Side-chain requirements of a minibinder for a Kentron phospholipid transport protein

The site posed the problem of covering a largely nonpolar helical surface while accommodating the charged and polar groups around its edge. The target was the phospholipid transport system transporter-binding protein from an unclassified Candidatus Kentron, and the binder was an 83-residue helical protein. All structures and binding effects described here were predicted, and none was measured.

Target sequence: MTETVANADLRAAGQGKFSLSGELTFASVPYLWRKGKYPFPDADRVALDLGEVTHSDSAGLALMLEWLRQSRIRSAALEFRNVPKQMLSLARTAGIDSLLRPSEPRINHPPMRKS

Starting binder sequence: MEEAYRELVRLDKELEELVEKGAPEEKIREVKKKIKKAFSSLGGRYVKDFEEAAKDLGIPVSENTIVVFAVFYAVQFLAELQQ

The two are predicted to dock like this:
């Protein structure tokens, strides 16, 4: 009963792999945000599967950007996988779709310390 | 202050619907301008924070990217209200 209020769930799938499911909206994202601004372990690479996200508004995009920003501060490589077309369409109109479509298949290294 | 956040939520829903329908770009641009205006009413500190976040992400400060960052700060405000 109580866990259905957020209508979104982040779960670990082992070895730096995570899956996000449900709806990423103004109703659910604040709940996810309150659990921690960066919920991933201190690891070099994190893969976040978005394939079970059924819907997102700009709050969901904002969460993804914040997690990406936090990953860069920590020198971690956060990779988004299976981004729904609905999310990409909204991201494109906001000019940030390239940030959700980050990696070339052969390049899997975190950003180096930057100056 | 709360009214600006509610306006942002409503405008974002309108934007989402227009994008999903494949609405003309001019209509989408009109909604983006309203979002920018509503975000600007939140105050100068949010504009400064937006510029820093854009730099951290390596993206331009533009009328397009301000939309997501306006929502970003609205989400943070809502998260604080839920404590």
């Amino acid at each position: 009963m109580t866990e259905t209020v957020a209508n979104a769930d982040l779960r670990a799938a082992g070895q730096g792999k995570f899956s996000l499911s449900g709806e990423l909206t103004f109703a659910s994202v604040p709940y996810l945000w309150r659990k921690g601004k960066y919920p991933f372990p201190d690891a070099d690479r994190v893969a976040l599967d978005l394939g079970e996200v059924t819907h997102s508004d700009s709050a969901g995009l904002a969460l993804m950007l914040e997690w990406l920003r936090q990953s860069r501060i920590r020198s971690a490589a956060l990779e988004f996988r299976n981004v729904p077309k609905q999310m990409l369409s909204l991201a494109r109109t906001a000019g940030i779709d390239s940030l959700l479509r980050p990696s070339e298949p052969r390049i899997n290294h975190p950003p180096m310390r930057k100056s | 202050m709360e009214e600006a956040y509610r306006e942002l939520v409503r405008l974002d829903k309108e934007l989402e619907e227009l994008v999903e329908k494949g609405a003309p770009e001019e209509k989408i641009r009109e909604v983006k301008k309203k979002i920018k205006k509503a975000f600007s009413s939140l105050g100068g500190r949010y504009v400064k924070d937006f510029e820093e976040a854009a730099k951290d992400l390596g993206i331009p400060v533009s009328e397009n990217t301000i939309v997501v960052f306006a929502v970003f700060y609205a989400v943070q405000f809502l998260a604080e209200l839920q404590q």

In the starting model, binder helix 4 lay across target F26, P30, W33, L61, A62 and L65. Helix 1 reached target H55, S58 and T93, and helix 3 met target L65, L68, R69 and R72. Each mutant was made from the best design so far and compared with it.

Mutant 1. P60E left predicted binding about the same. Neither side chain at this binder loop position made a lasting contact with the target, and the starting design was retained.

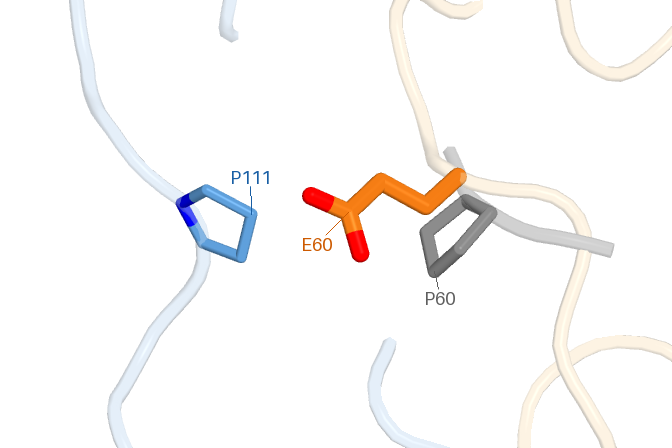
P60E near target P111, with the old side chain in gray, the new one in orange and target residues in blue. Here and below, any dashes link polar atoms that lie close in one sampled model; some don't hold up in repeat predictions, and the text doesn't count them.

Mutant 2. T65S+V68A+Q76K raised predicted affinity and became the best design so far. Binder residue 68 left target L61, A62 and L65 for I96, residue 65 kept only a glancing contact with target A94, and residue 76 lost target W33. The mostly reduced contacts did not explain the gain.

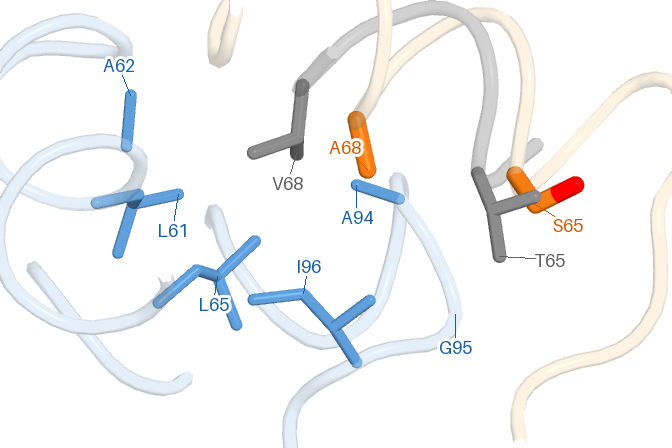
V68A and T65S beside target L61, A62, L65, A94 and I96.

Mutant 3. For L57M+I59E+S65V+A68R, the computed verdict was strongly unfavorable, and no reliable binding arrangement emerged. Binder L57, I59 and A68 had rested against target L65, L68, I96 and L99. Placing charged glutamate and arginine against this nonpolar patch was a plausible cause, although the mutations were not separated.

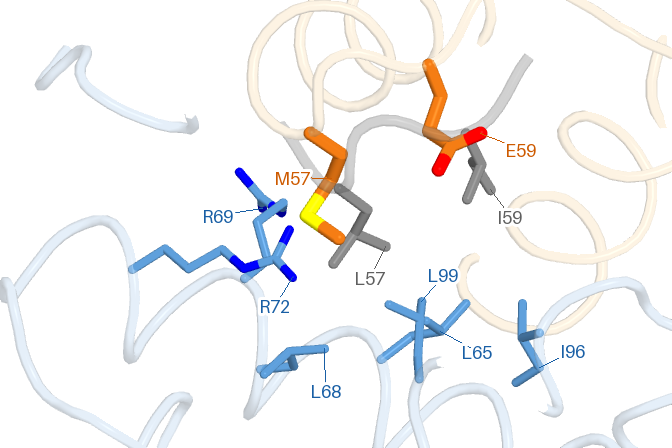
L57M and I59E with target L65, L68, R69, R72, I96 and L99.

Mutant 4. Between D12E+V19A+D56Q+K76S and the best design so far, the mutant was the weaker predicted binder. Binder E12 lost the hydrogen bond to the backbone of target S58, and A19 no longer reached target S89 or L90. Binder Q56 exchanged a salt bridge with target R69 for a hydrogen bond, while S76 only grazed target W33.

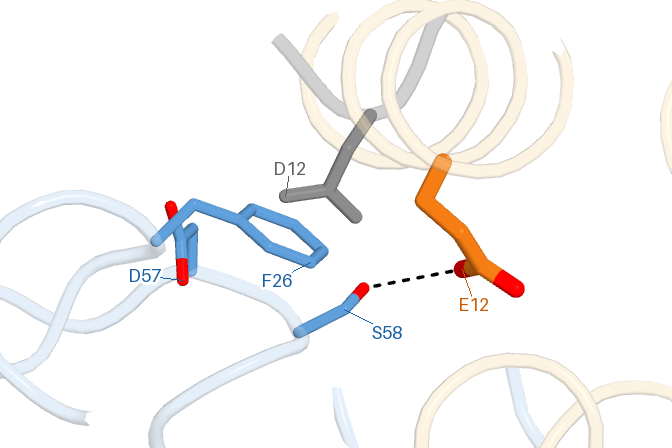
D12E beside target F26, D57 and S58.

Mutant 5. V19L+I28Y+D56K+V67Y made the binder bind worse in the model. Binder K56 gave up the salt bridge to target R69 and brought a positive charge to an arginine-bearing edge, while L19 kept only target L90 and Y28 had no partner. These changes may have outweighed the new contacts of binder Y67 with target S58 and A94.

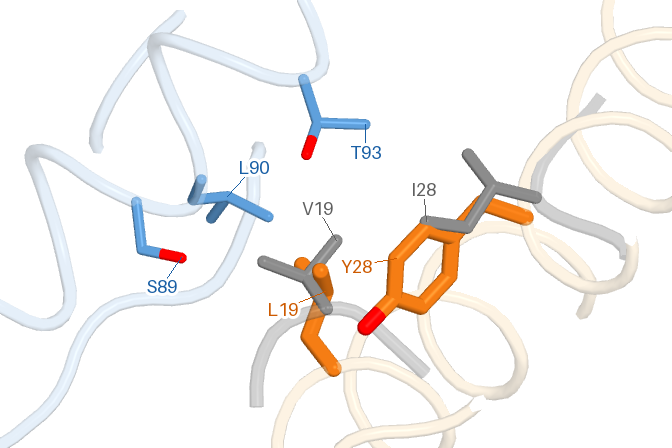
V19L and I28Y near target S89, L90 and T93.

Mutant 6. E16D lowered predicted affinity. The shorter side chain kept its hydrogen bond to target H55 and added one to target Q86, so the contacts gave no clear reason for the decline.

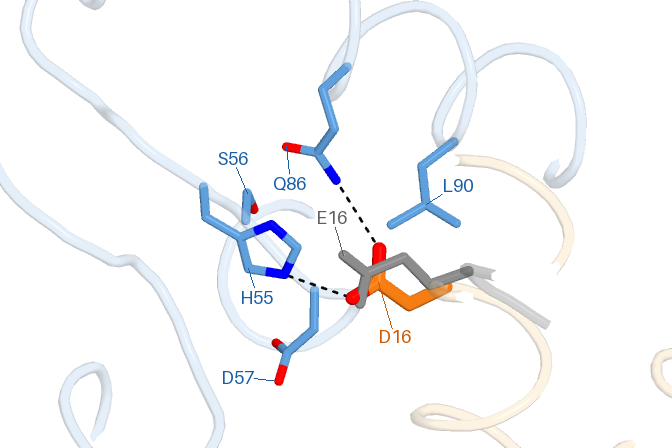
E16D among target H55, S56, D57, Q86 and L90.

Mutant 7. The computed verdict on D12S+E16D+A53D+A68V was favorable, and all four mutations were carried forward. Binder D16 took over the hydrogen bonds that D12 had made to the side chain and backbone of target S58, along with its proximity to the like-charged target D57. Binder S12 stayed against target F26, D53 settled against target R69, and V68 touched target A94 and I96. Since E16D alone had been unfavorable, its value apparently depended on the accompanying changes, perhaps on removal of the neighboring acid at position 12.

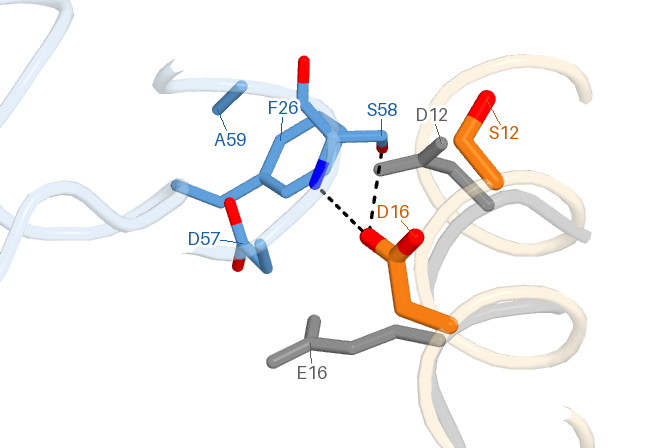
E16D and D12S with target F26, D57, S58 and A59, the old binder overlaid on the new pose.

Mutant 8. Set against K33R+S41A+I59V, the best design so far was by far the better predicted binder. Binder residues 33 and 41 stayed clear of the target, and residue 59 met target L99 both before and after. The contacts did not account for so large a loss.

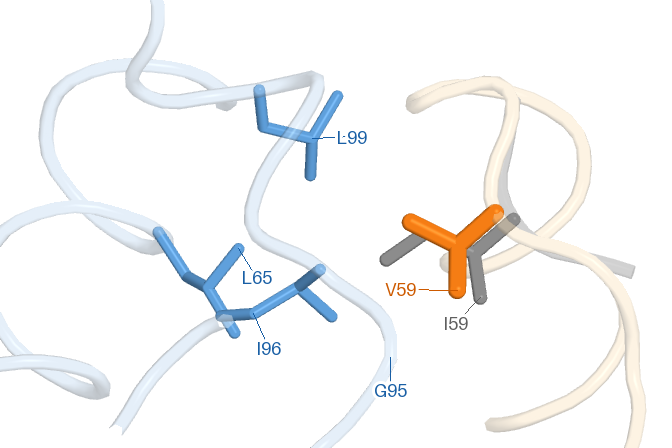
I59V near target L65, G95, I96 and L99.

Mutant 9. V71A weakened modelled binding. Alanine still touched target S58, but binder V75 lost target A62 while I59 gained target L65. The smaller side chain may have altered how helix 4 was seated in this design.

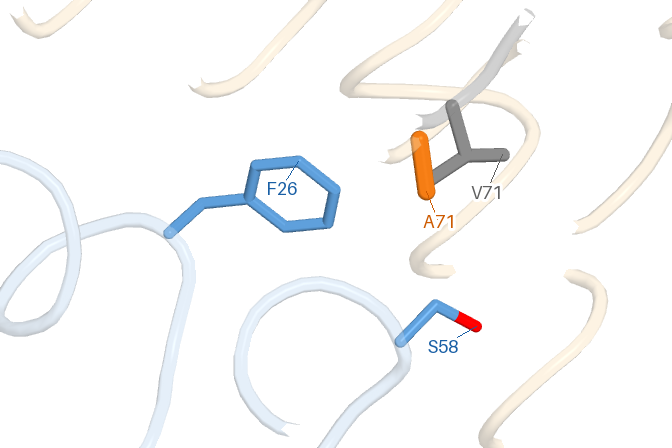
V71A beside target F26 and S58.

Mutant 10. Y73Q increased predicted affinity and was retained. Neither side chain engaged the target, but binder V68 moved from target A94 onto A62 and L65, and binder N64 regained target A94. Binder F72 and V75 lost target L65 and W33, respectively. The benefit was presumably indirect, through a repositioning of helix 4.

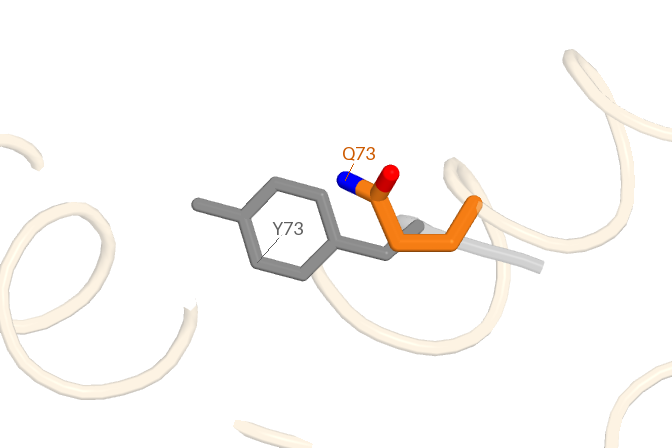
Y73Q, with no target residue near enough to be shown.

Mutant 11. For E20D+K32L+V68A+Q82L, the predicted effect was strongly unfavorable. Binder L32 could not form the hydrogen bond that lysine had made to the backbone of target T93, and A68 only brushed target A62, L65 and I96. Binder L82 lay against target P30, Y31 and R34 but lost a backbone hydrogen bond, while residue 20 stayed marginal. Alanine at 68 had been acceptable in mutant 2, so any cost there probably depended on context.

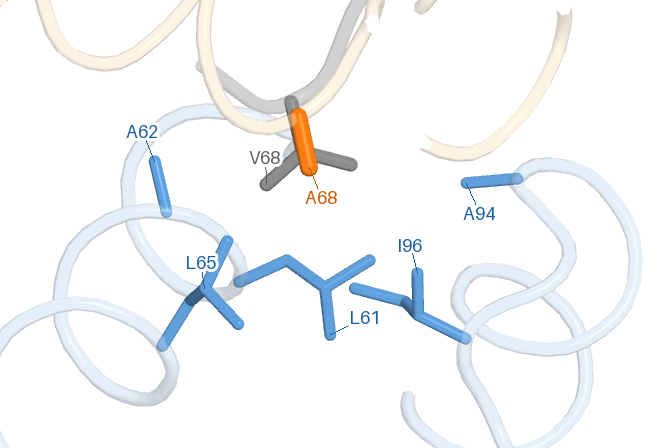
V68A among target L61, A62, L65, A94 and I96.

Mutant 12. Of P60N and the best design so far, the mutant was expected to bind much more weakly. Only a faint contact with target G95 was lost. Loss of proline's rigidity was an incomplete explanation, because glutamate had been tolerated here in the starting design.

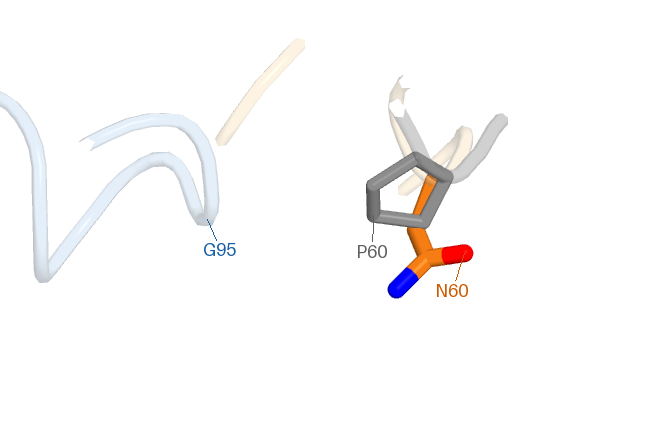
P60N beside target G95.

Mutant 13. N64D improved modelled binding and was carried forward. Both side chains lay against target A94, and binder Q82 lost target Y31, so the contacts showed no obvious gain. Aspartate often stabilizes the first turn of a helix and may have done so in helix 4.

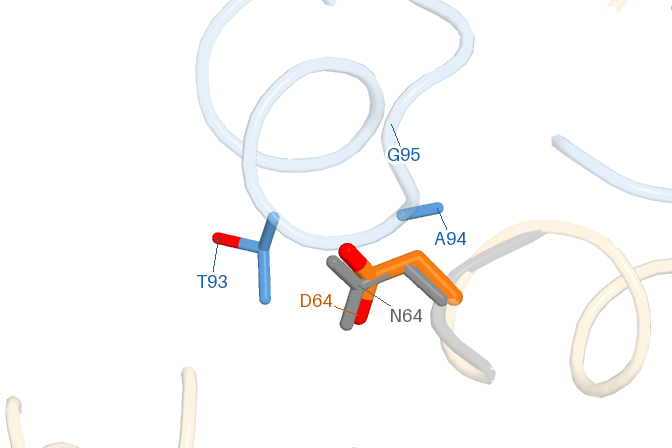
N64D near target T93, A94 and G95.

Mutant 14. With D16E+E20L+F72K+K76R, computed affinity fell. Binder E16 lost the hydrogen bonds to target S58 but remained near the negative charge of target D57. Binder K72 formed a salt bridge with target E66, yet it approached the positive target R69 and no longer offered an aromatic ring to target W33. Contacts at binder positions 20 and 76 were unchanged.

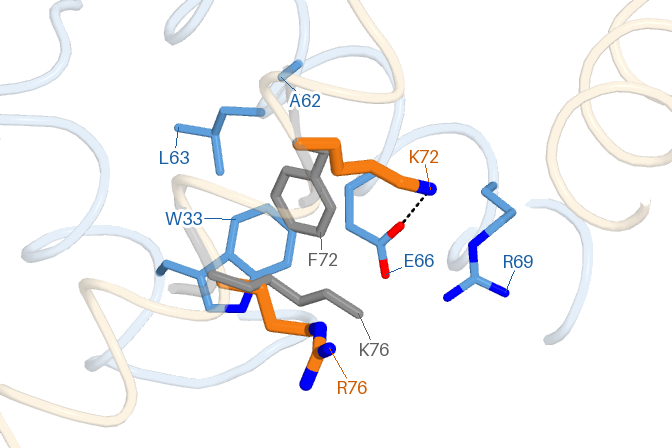
F72K and K76R with target W33, A62, L63, E66 and R69.

Mutant 15. The predicted verdict on F39L was unfavorable. This helix 2 position did not touch the target, but binder F69 lost target L65, even as binder D53 and D56 gained polar interactions with target R69 and R72. Altered packing within the binder was a possible cause.

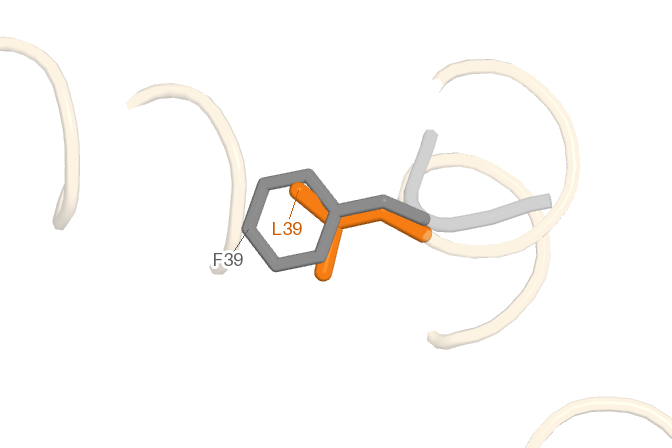
F39L, with no target residue within drawing range.

Mutant 16. R6F+E30R+I59V+V71A was predicted to outperform the best design so far, and replaced it. Binder V59 reached target I96 as well as L99, and V68 gained target L61. Binder A71 kept target F26 and S58 but lost A62, while positions 6 and 30 remained outside the interface. I59V and V71A had each appeared in a poorer mutant, so the new background or the accompanying mutations probably mattered.

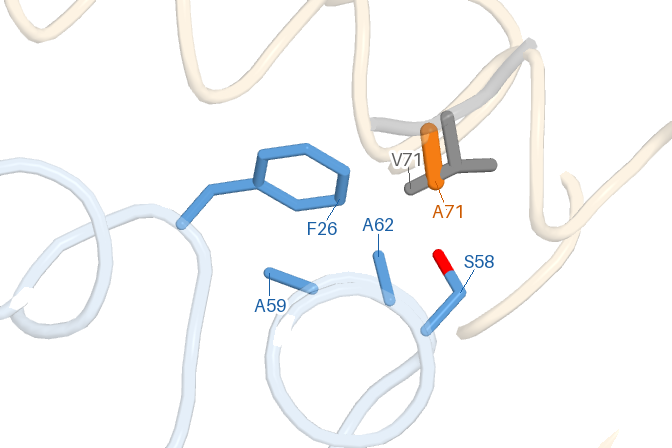
V71A with target F26, S58, A59 and A62.

Mutant 17. A4L+V9I+Y46T made no clear difference to modelled binding and was not adopted. None of these positions held a contact with the target. Elsewhere, helix 1 gained contacts with target Q86, L90 and T93, while backbone hydrogen bonds to target R34 and R72 disappeared.

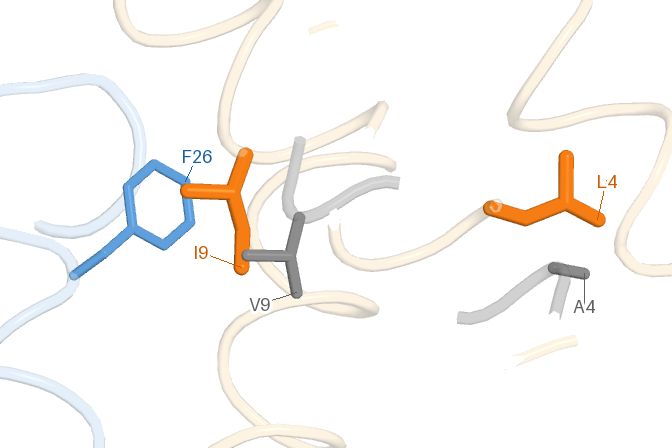
V9I and A4L, shown with target F26.

Mutant 18. V68F+F69N+F72Y+A79G sharply reduced predicted affinity. Binder F68 touched more of the target and Y72 hydrogen-bonded to target E66, but N69 lost target L65 and G79 loosened the contact with target P30. Binder A71 and A74 also lost target S58 and F26, respectively. The bulkier side chains may have displaced helix 4, and glycine may have destabilized it.

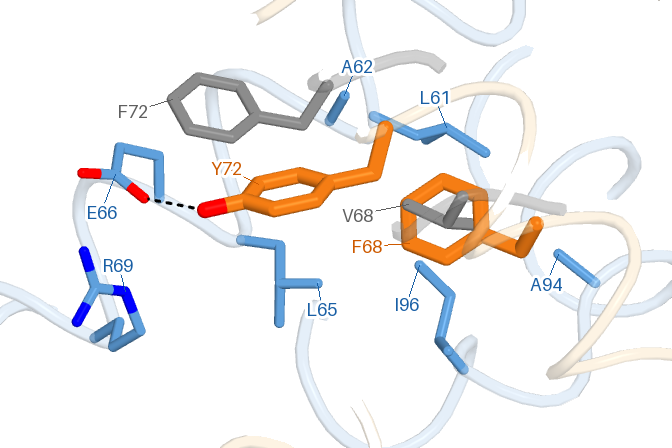
V68F and F72Y against target L61, A62, L65, E66, R69, A94 and I96.

Mutant 19. The computed verdict on V67P was unfavorable. Neither side chain contacted the target, but proline lacks a backbone amide hydrogen and may have distorted helix 4. Binder D16 lost its hydrogen bond to the backbone of target S58 and engaged target H55 and Q86, as in mutant 6.

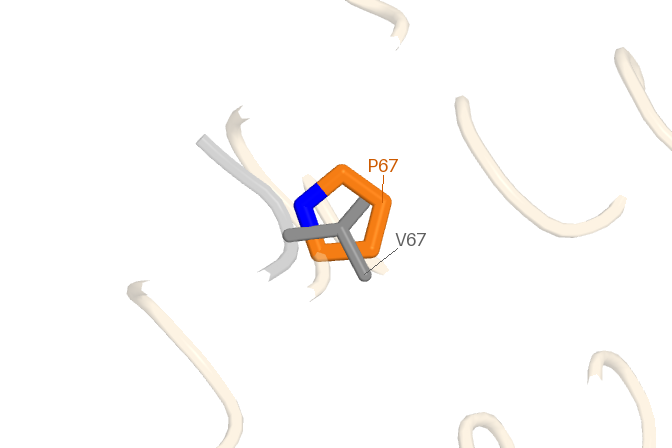
V67P, with no target residue close enough to appear.

Mutant 16 was the best design overall, with a confidently modelled interface and far better predicted binding than the start. It carried R6F+D12S+E16D+E30R+A53D+I59V+N64D+T65S+V71A+Y73Q+Q76K.

Final binder sequence: MEEAYFELVRLSKELDELVEKGAPEEKIRRVKKKIKKAFSSLGGRYVKDFEEDAKDLGVPVSEDSIVVFAAFQAVKFLAELQQ

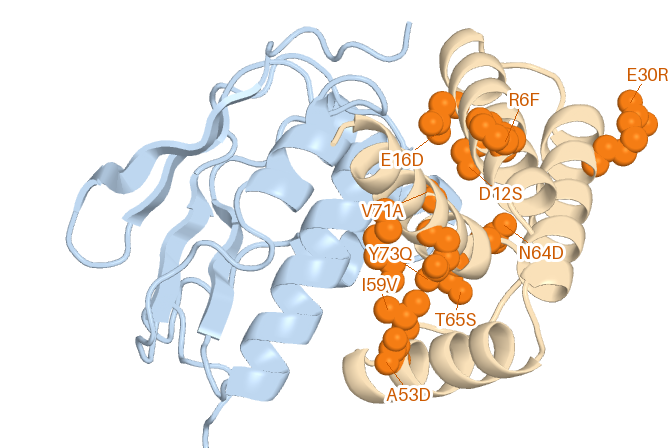
The final complex, with the target in pale blue, the binder in pale orange and side chains that differ from the start as orange spheres.

The predictions favored a nonpolar face on binder helix 4, with V68 against target L61, A62, L65 and I96, F69 against target L65, and aromatic F72 against target W33. Small or aliphatic side chains at binder positions 71, 74, 75, 78 and 79 covered the surface around target F26 and P30. Binder L57 and V59 extended this coverage to target L68 and L99.

At the rim, the favored design placed binder D16 at target S58, with a small neutral residue at position 12, and binder K32 at the backbone of target T93. Binder D53 and D56 lay by target R69 and R72. Single mutations supported D64, Q73, P60 and F39, although these residues had little or no direct contact.

The predictions argued against charges on the nonpolar face, very large side chains at position 68, loss of the acid at position 56, and proline or glycine within helix 4. Apart from the proline, these cautions rested on combined mutations and remained tentative. An added hydrogen bond or salt bridge did not by itself ensure better predicted binding.